A binder for this site has to do two things at once: cover a patch of greasy side chains, and satisfy the polar backbone groups of a strand and a loop that lie beside it. Small residues and charged ones sit close together here, so each binder side chain must suit its own neighborhood in size, charge and polarity. The target is a nonstructural protein, shown here in a stretch that may be only one domain of it. The binder is a nanobody, a single antibody domain that makes contact through three loops, CDR1, CDR2 and CDR3. No laboratory measurements lie behind what follows: the structures and the binding outcomes are all computational predictions.

Target sequence: MVFGVYVVRDLKSTFMTPTVDQNDSTAARNFAHAVMKSDSVISSHKSDFELYKIATFDNETGSIVPLEVKELVVEGVNF

Starting nanobody: QVQLQESGGGLVQAGGSLRLSCAASEHTDSVLIMGWFRQAPGKEREFVAAIITVIDITYYADSVKGRFTISRDNAKRTQYLQMSSLKPEDTAVYYCAASKTLRRLIRPEYYDYWGQGTQVTVSS

Structure prediction before any mutation:
């Protein structure tokens, strides 16, 4: 199965630790939940955070393939 | 490839109601935002309403809040714009739009897929 590799970018800092999700919709839902959670720095400064897809991961071969260009999936400012 | 088709436009008297439909192709599973824009003659395309598909949160332009309602039928990949208390100022071509990314949702340049438009005319 091929998964997406995602990072949250803090526009005031750097990229956060990458995570793996089944697809862009699942990653977007997880990011939306984090932004809307009332007790996190992401939720209090949501316009500073963006979700990117940076690679794919094949869990049968162990291959990670970077995207040619990082794909901006979600901007936190919309929440 | 997402293909969008609007329907439900027409002529209506001020104070009346219309429901617009936007049917999307069966390949919409990766769409993160669906929205409606409108364009009156001689004006730029302006934001009307949007829904974030993964959490079903809705947004409206101030000019339509309380009068328009966006919704969708998840099983049919169809979204709707229910328009009530229509005014002559609502006269425009209405466009359905969608994107696989969620950027600034009021900006038409961030939407990847567009319908051909449906005319709504509100007479006084």

Residues are numbered sequentially along each chain, not by an antibody scheme.

The target's site combines a helical face (S25, A28, R29, A32, H33, M36), a strand (L72 to E75) and a loop (V77, N78, F79). In the starting model, the binder's CDR1 and CDR2 lay mostly against the helix and F79. D29 made a backbone hydrogen bond to S25, L32 and V54 covered the small helical residues, I52 and I55 met F79, I57 met M36, and the side chain of Y59 hydrogen-bonded to the backbone of N78. CDR3 ran beside the strand: L102 paired backbone to backbone with V73 and E75, while R103 formed a salt bridge with E75. This nanobody was the first template.

The first mutant carried R to N at position 104, in CDR3. R104 made a backbone hydrogen bond to the target's E75 and rested its side chain against V77. The mutant was predicted to bind worse, so the template stood. The model gave no reliable contacts for N104. A likely reason is that N, shorter and uncharged, covers V77 less well and lacks R's positive charge near E75.

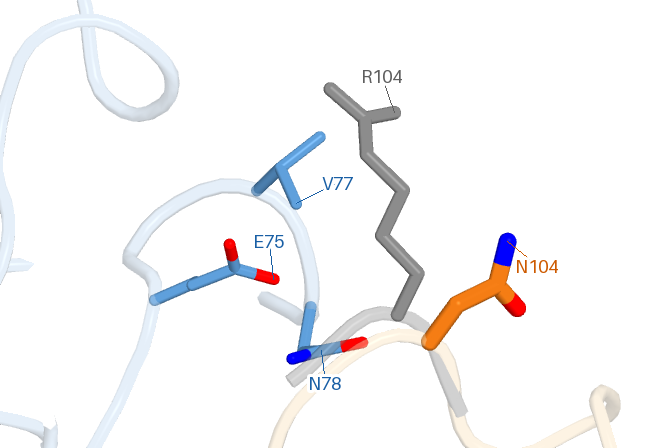
R to N at position 104, with the old side chain in gray, the new one in orange, and target residues E75, V77 and N78 in blue. In every panel, a dashed line is a polar contact in that particular model; the description keeps to bonds found in a majority of the models.

Another mutant changed the same binder residue from R to G, putting the same E75 and V77 contacts at stake. The calculation strongly disfavored it, and R104 stayed. No dependable contacts were modelled for G104. G has no side chain to offer V77, which probably accounts for at least part of the loss.

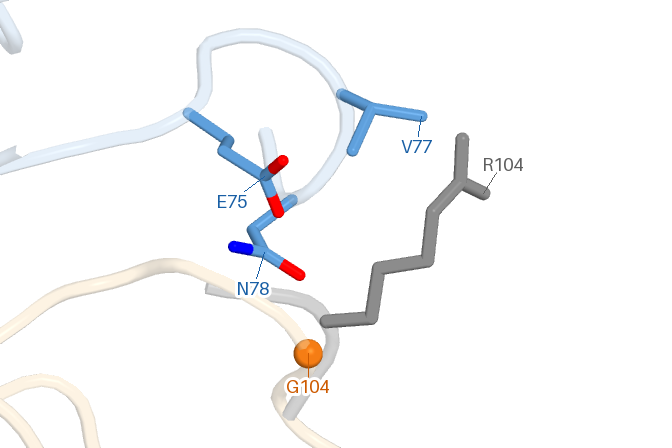
R to G at position 104, laid onto the earlier design's pose, with target residues E75, V77 and N78.

Two swaps then came together: V to I at position 54 in CDR2, and L to I at position 105 in CDR3. V54 nestled against S25, A28 and R29 of the target helix; L105 touched N78 and made a backbone hydrogen bond to it. The pair ranked lower than the template, which was kept. Neither new residue had a trustworthy set of contacts, and the result cannot be divided between them.

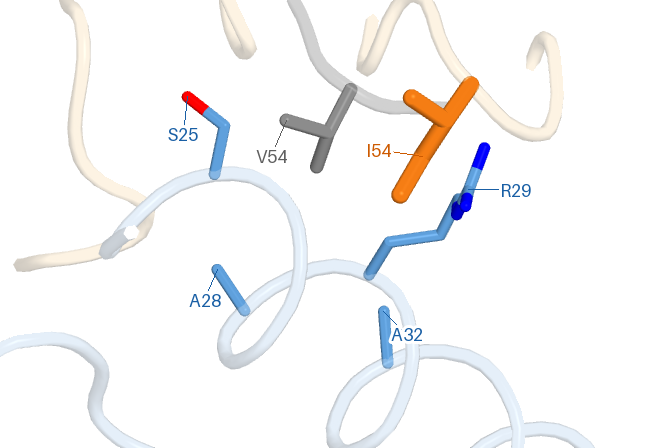
V to I at position 54, from the mutant that also carried I105, with target residues S25, A28, R29 and A32.

The V to I swap at position 54 was also paired with R to G at position 104. The first concerned the helix contacts to S25, A28 and R29, the second the contacts to E75 and V77. The modelled interaction became much weaker, and the template was unchanged. Neither new residue was placed with confidence. G104 had fared just as badly alone, so this mutant says little about I54.

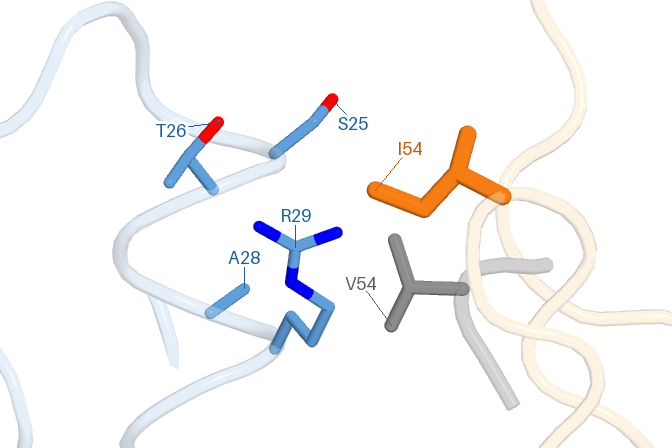
V to I at position 54, from the mutant that also carried G104, with target residues S25, T26, A28 and R29.

A single swap, V to L at position 54, tested that helix-facing spot on its own. V54 had been touching S25, A28 and R29. The mutant was predicted to bind far worse, and V54 remained. L54's contacts could not be modelled reliably, but L is larger than V, and the space beside S25 and A28 may not accommodate it.

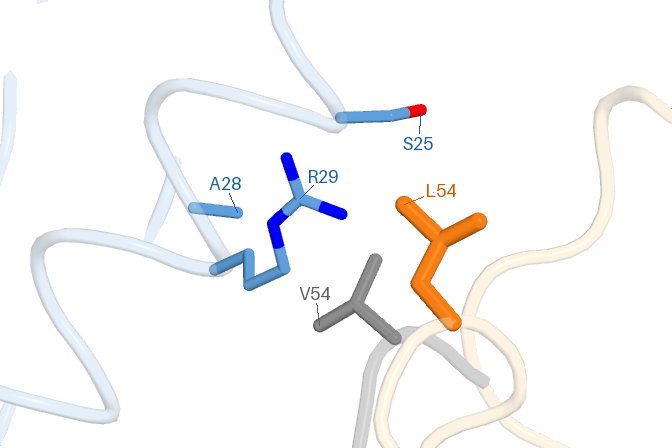
V to L at position 54, with target residues S25, A28 and R29.

Next came I to N at position 55 in CDR2, together with R to G at position 104. I55 sat against the target's A32 and F79; R104 had its usual contacts with E75 and V77. This pair ranked far lower, and neither swap was kept. No firm contacts emerged for either residue. Polar N is a poor match for greasy A32 and F79, but G104 was already harmful alone, so N55's share is unknown.

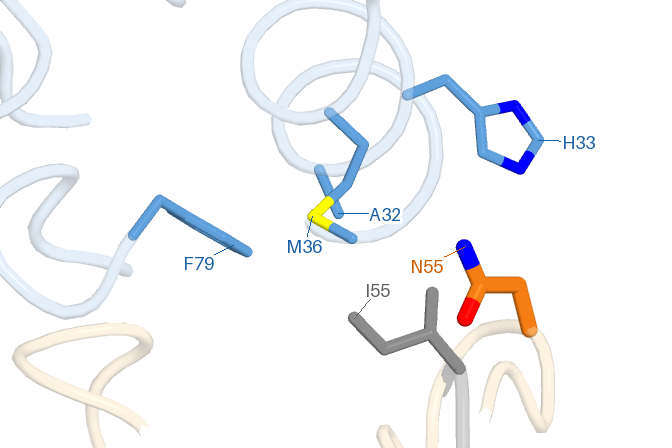
I to N at position 55, with target residues A32, H33, M36 and F79.

One mutant joined I to V at position 33 in CDR1 with T to V at position 101 in CDR3. I33 had no steady contact with the target, while T101 touched V73 on the strand. The calculation favored the pair, and both swaps entered the template. V33 still made no steady contact, whereas V101 now reached L72 as well as V73. Trading T's hydroxyl for a methyl group plausibly suits those greasy neighbors, though V33 may also have contributed.

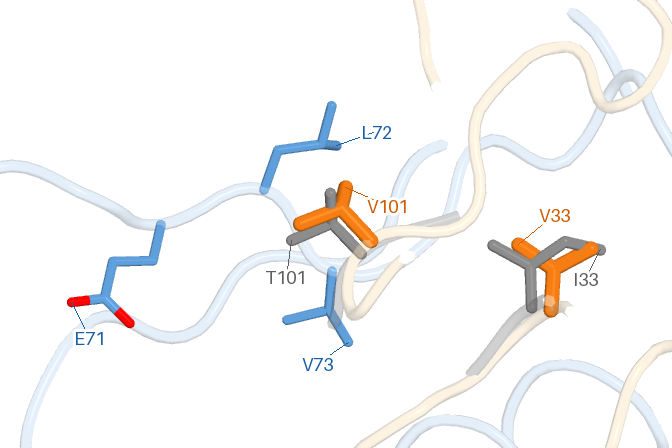
T to V at position 101 and I to V at position 33, with target residues E71, L72 and V73.

R to H at position 103 changed the CDR3 residue that formed a salt bridge with E75, lay against L72 and E75, and made a backbone hydrogen bond to N78. The modelled interaction weakened greatly, so R103 was retained. H103 had no well-defined contacts. H is shorter than R and often uncharged, which makes it a less dependable partner for negative E75.

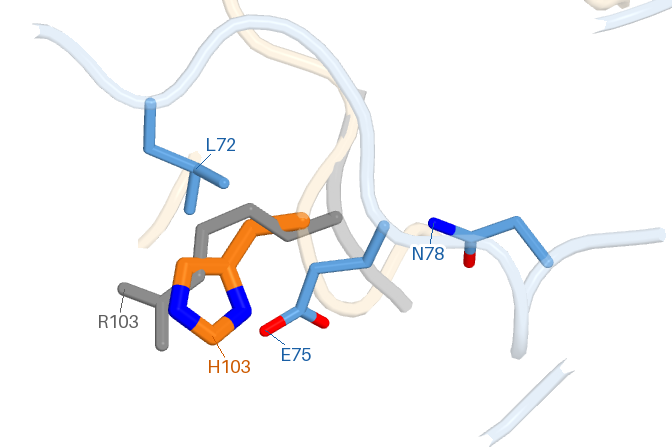
R to H at position 103, with target residues L72, E75 and N78.

Two CDR3 swaps were combined on the updated template: V back to T at position 101, which touched L72 and V73, and R to N at position 104, which touched V77 and made a backbone hydrogen bond to E75. The mutant was predicted to bind worse and was not adopted. T101 kept V73 but lost L72; N104 kept the hydrogen bond but lost V77. L102 gained a backbone hydrogen bond to N78, evidently not enough to compensate. Both swaps reduced greasy contact, which may explain the drop.

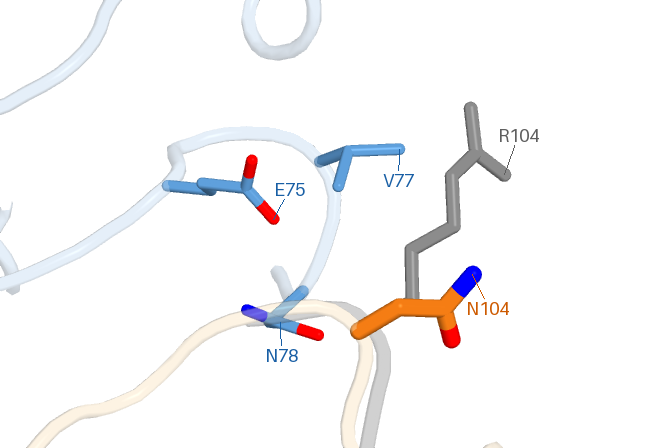
R to N at position 104, from the mutant that also carried T101, with target residues E75, V77 and N78.

Y to H at position 110, toward the end of CDR3, altered a residue with no steady contact with the target. The mutant ranked higher, and H110 joined the template. H110 did not touch the target either, and L102 even lost its contact with N78. The listed contacts therefore do not explain the gain.

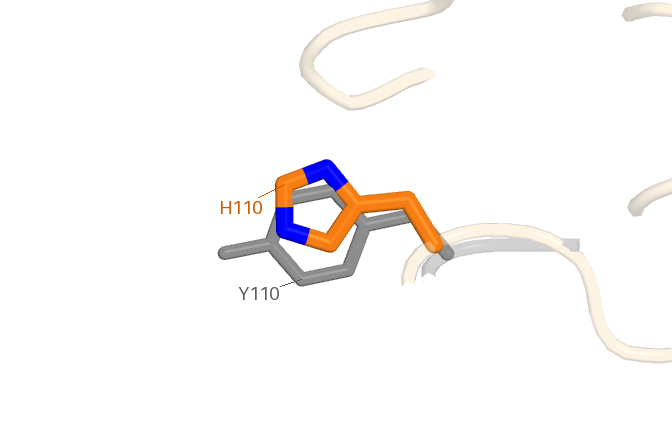
Y to H at position 110, where no target residue is close enough to be drawn.

I to R at position 57 in CDR2 was paired with I to T at position 106 in CDR3. I57 had rested on the target's M36; I106 had no steady contact. This mutant was predicted to bind better, and both swaps were carried forward. The side chain of R57 now hydrogen-bonded to the backbone of F79, while I55 took up contact with M36. A new polar contact without loss of cover over M36 is a reasonable explanation, but T106, still without a steady contact, cannot be ruled out as a contributor.

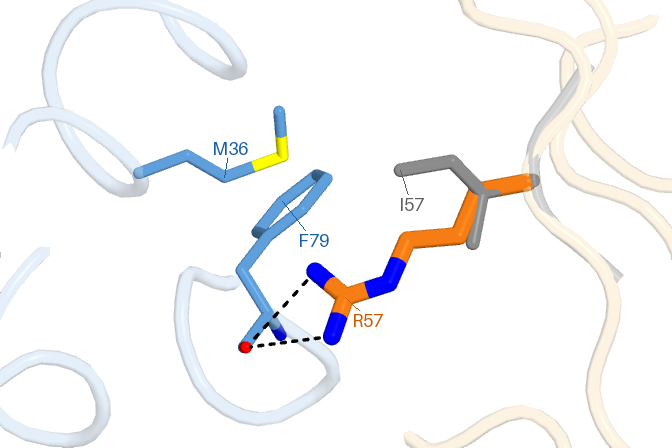
I to R at position 57, with target residues M36 and F79.

S to N at position 30 in CDR1 accompanied L to V at position 105 in CDR3. S30 came only marginally near S25; L105 touched N78 and made a backbone hydrogen bond to it. The calculation saw essentially no difference, and the template was left as it was. N30 skimmed N23, D24 and S25, while V105 kept the hydrogen bond but lost the side-chain contact. The surviving backbone bond may be what matters more here, though the two swaps could also have offset each other.

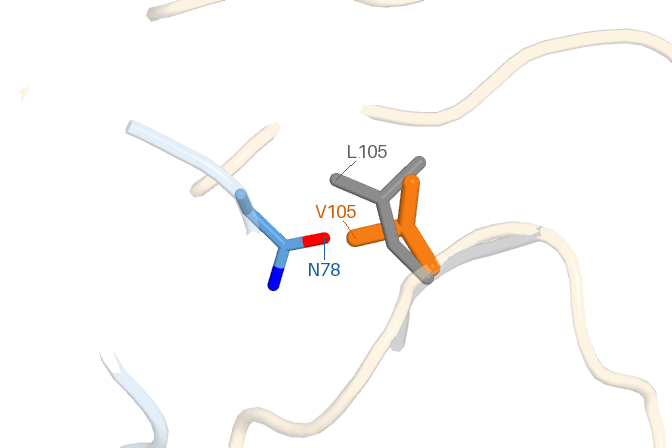
L to V at position 105, with target residue N78.

L to P at position 32 in CDR1 was joined to R to Y at position 103 in CDR3. L32 now covered A28 and V73, and R103 held its salt bridge with E75 along with its contacts to L72 and N78. The pair was strongly disfavored, and both original residues stayed. Neither replacement had a clear set of contacts. Y cannot replace R's positive charge opposite E75, but P32 may have done harm too.

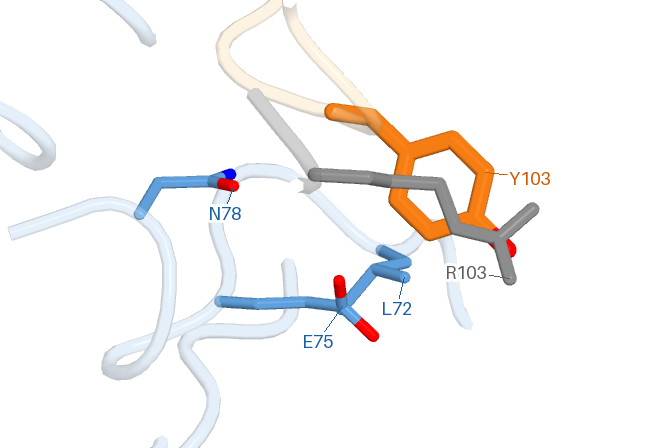
R to Y at position 103, with target residues L72, E75 and N78.

K to R at position 100 came with L to F at position 105, both in CDR3. K100 only grazed V73; L105 had its contact and backbone hydrogen bond with N78. The mutant ranked far lower and was dropped. R100 still only grazed V73, and F105 kept both links to N78. The damage appeared elsewhere: I55 lost A32, and the side chains of R57 and Y59 lost their hydrogen bonds to the backbones of F79 and N78. Bulky F may have disturbed its surroundings, although R100 was present as well.

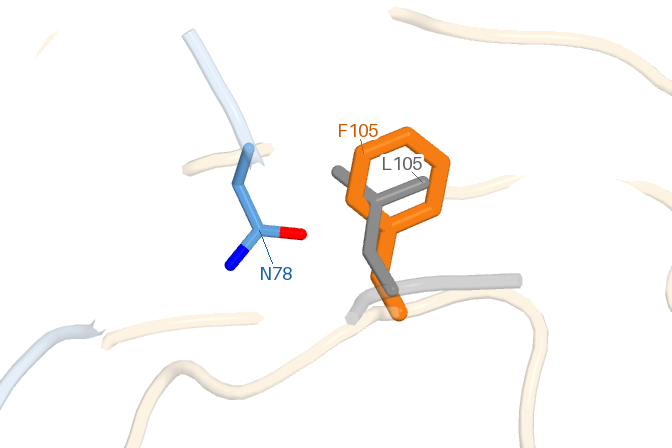
L to F at position 105, with target residue N78.

Y to L at position 59 in CDR2 was combined with R to Y at position 104 in CDR3. The side chain of Y59 hydrogen-bonded to the backbone of N78, and R104 rested on V77. The modelled interaction became much weaker, and neither swap was kept. Contacts for both new residues were uncertain. L has no polar group with which to replace Y59's hydrogen bond, a likely part of the loss, but the pair cannot be separated.

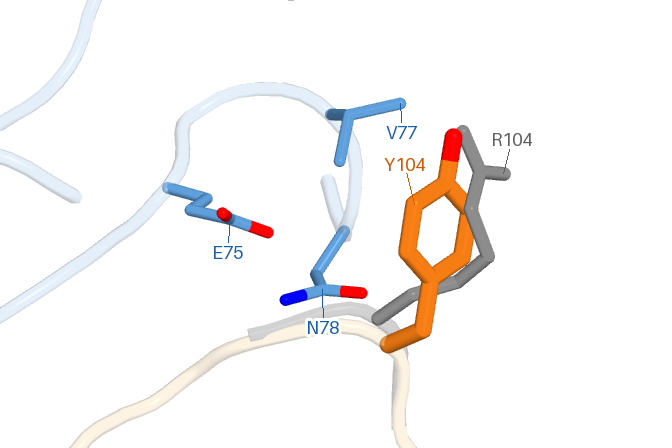
R to Y at position 104, with target residues E75, V77 and N78.

L to F at position 32 stood alone. L32 touched the target's A28 and V73. The mutant was predicted to bind far worse, so L32 remained. Yet F32 touched more of the target, adding D24 and S25 to A28 and V73, while V101 lost its contact with V73. The larger ring probably crowded its surroundings; more contacts did not mean a better prediction.

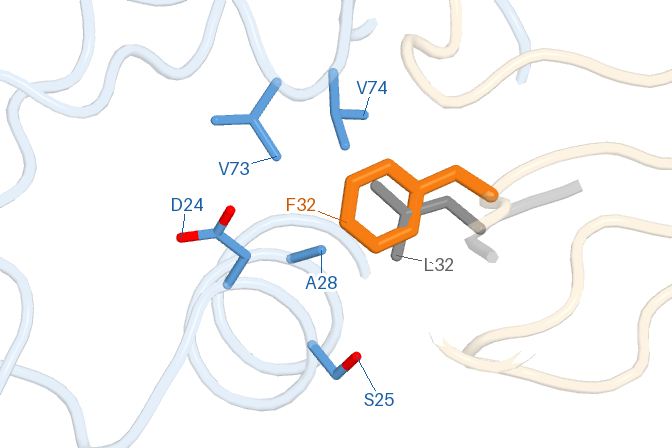
L to F at position 32, with target residues D24, S25, A28, V73 and V74.

I to L at position 52 in CDR2 was paired with R to F at position 103 in CDR3. I52 touched F79, and R103 had its salt bridge with E75 and its contacts with L72 and N78. The calculation placed this mutant far below the template, which again stood. Neither new residue was modelled with confidence. F is greasy enough for L72 but has no charge for E75, the likelier weakness, with L52's effect left unresolved.

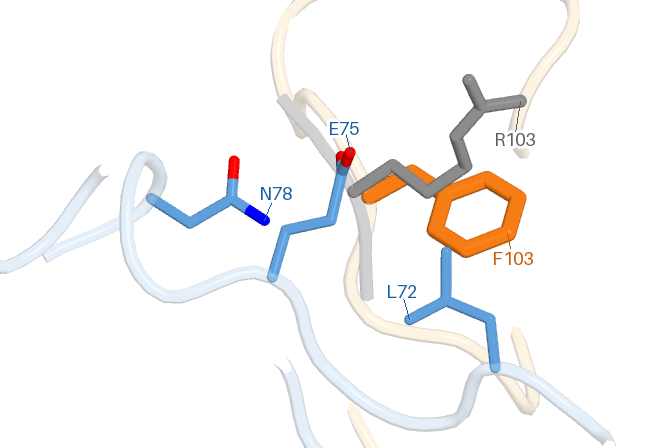
R to F at position 103, with target residues L72, E75 and N78.

The best design overall was therefore the template carrying V33, V101, H110, R57 and T106. It was predicted to bind far better than the starting nanobody, with a confidently modelled interface.

Best design: QVQLQESGGGLVQAGGSLRLSCAASEHTDSVLVMGWFRQAPGKEREFVAAIITVIDRTYYADSVKGRFTISRDNAKRTQYLQMSSLKPEDTAVYYCAASKVLRRLTRPEHYDYWGQGTQVTVSS

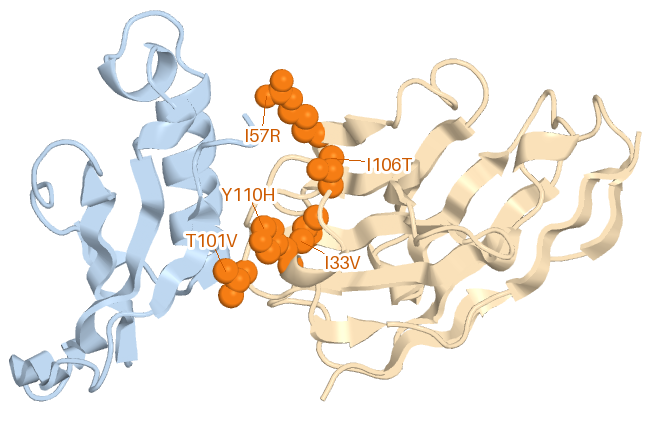
The whole final complex, with the target in pale blue, the binder in pale orange, and the side chains that differ from the start as orange spheres.

Taken together, the predictions favor a binder that matches each part of this site separately. Opposite E75, they favor R at position 103: H failed alone, and Y and F failed in pairs, none of them supplying R's dependable positive charge. R is also favored at 104, beside V77, since N and G both fared worse alone.

Against the helix, the predictions favor side chains that are greasy but not oversized. V at 54 outranked L clearly, while the evidence against I comes only from pairs. L at 32 outranked the bulkier F. Nearby, I52 and I55 supply greasy cover for F79, and I55 also covers A32 and M36, but their replacements were tried only alongside other swaps.

By the strand, V at 101 appears to suit L72 and V73 better than T, though its evidence also comes from pairs. Around the loop, polar side chains that reach the backbone look useful: R57 to F79 and Y59 to N78, again without a test of either alone. Position 105 seems to tolerate V, while F there calls for caution. H110 was favored alone, a reminder that a residue can matter without touching the target.

What to avoid, on these predictions, is losing the positive charge facing E75, trimming R104, or forcing larger side chains against the small residues of the helix.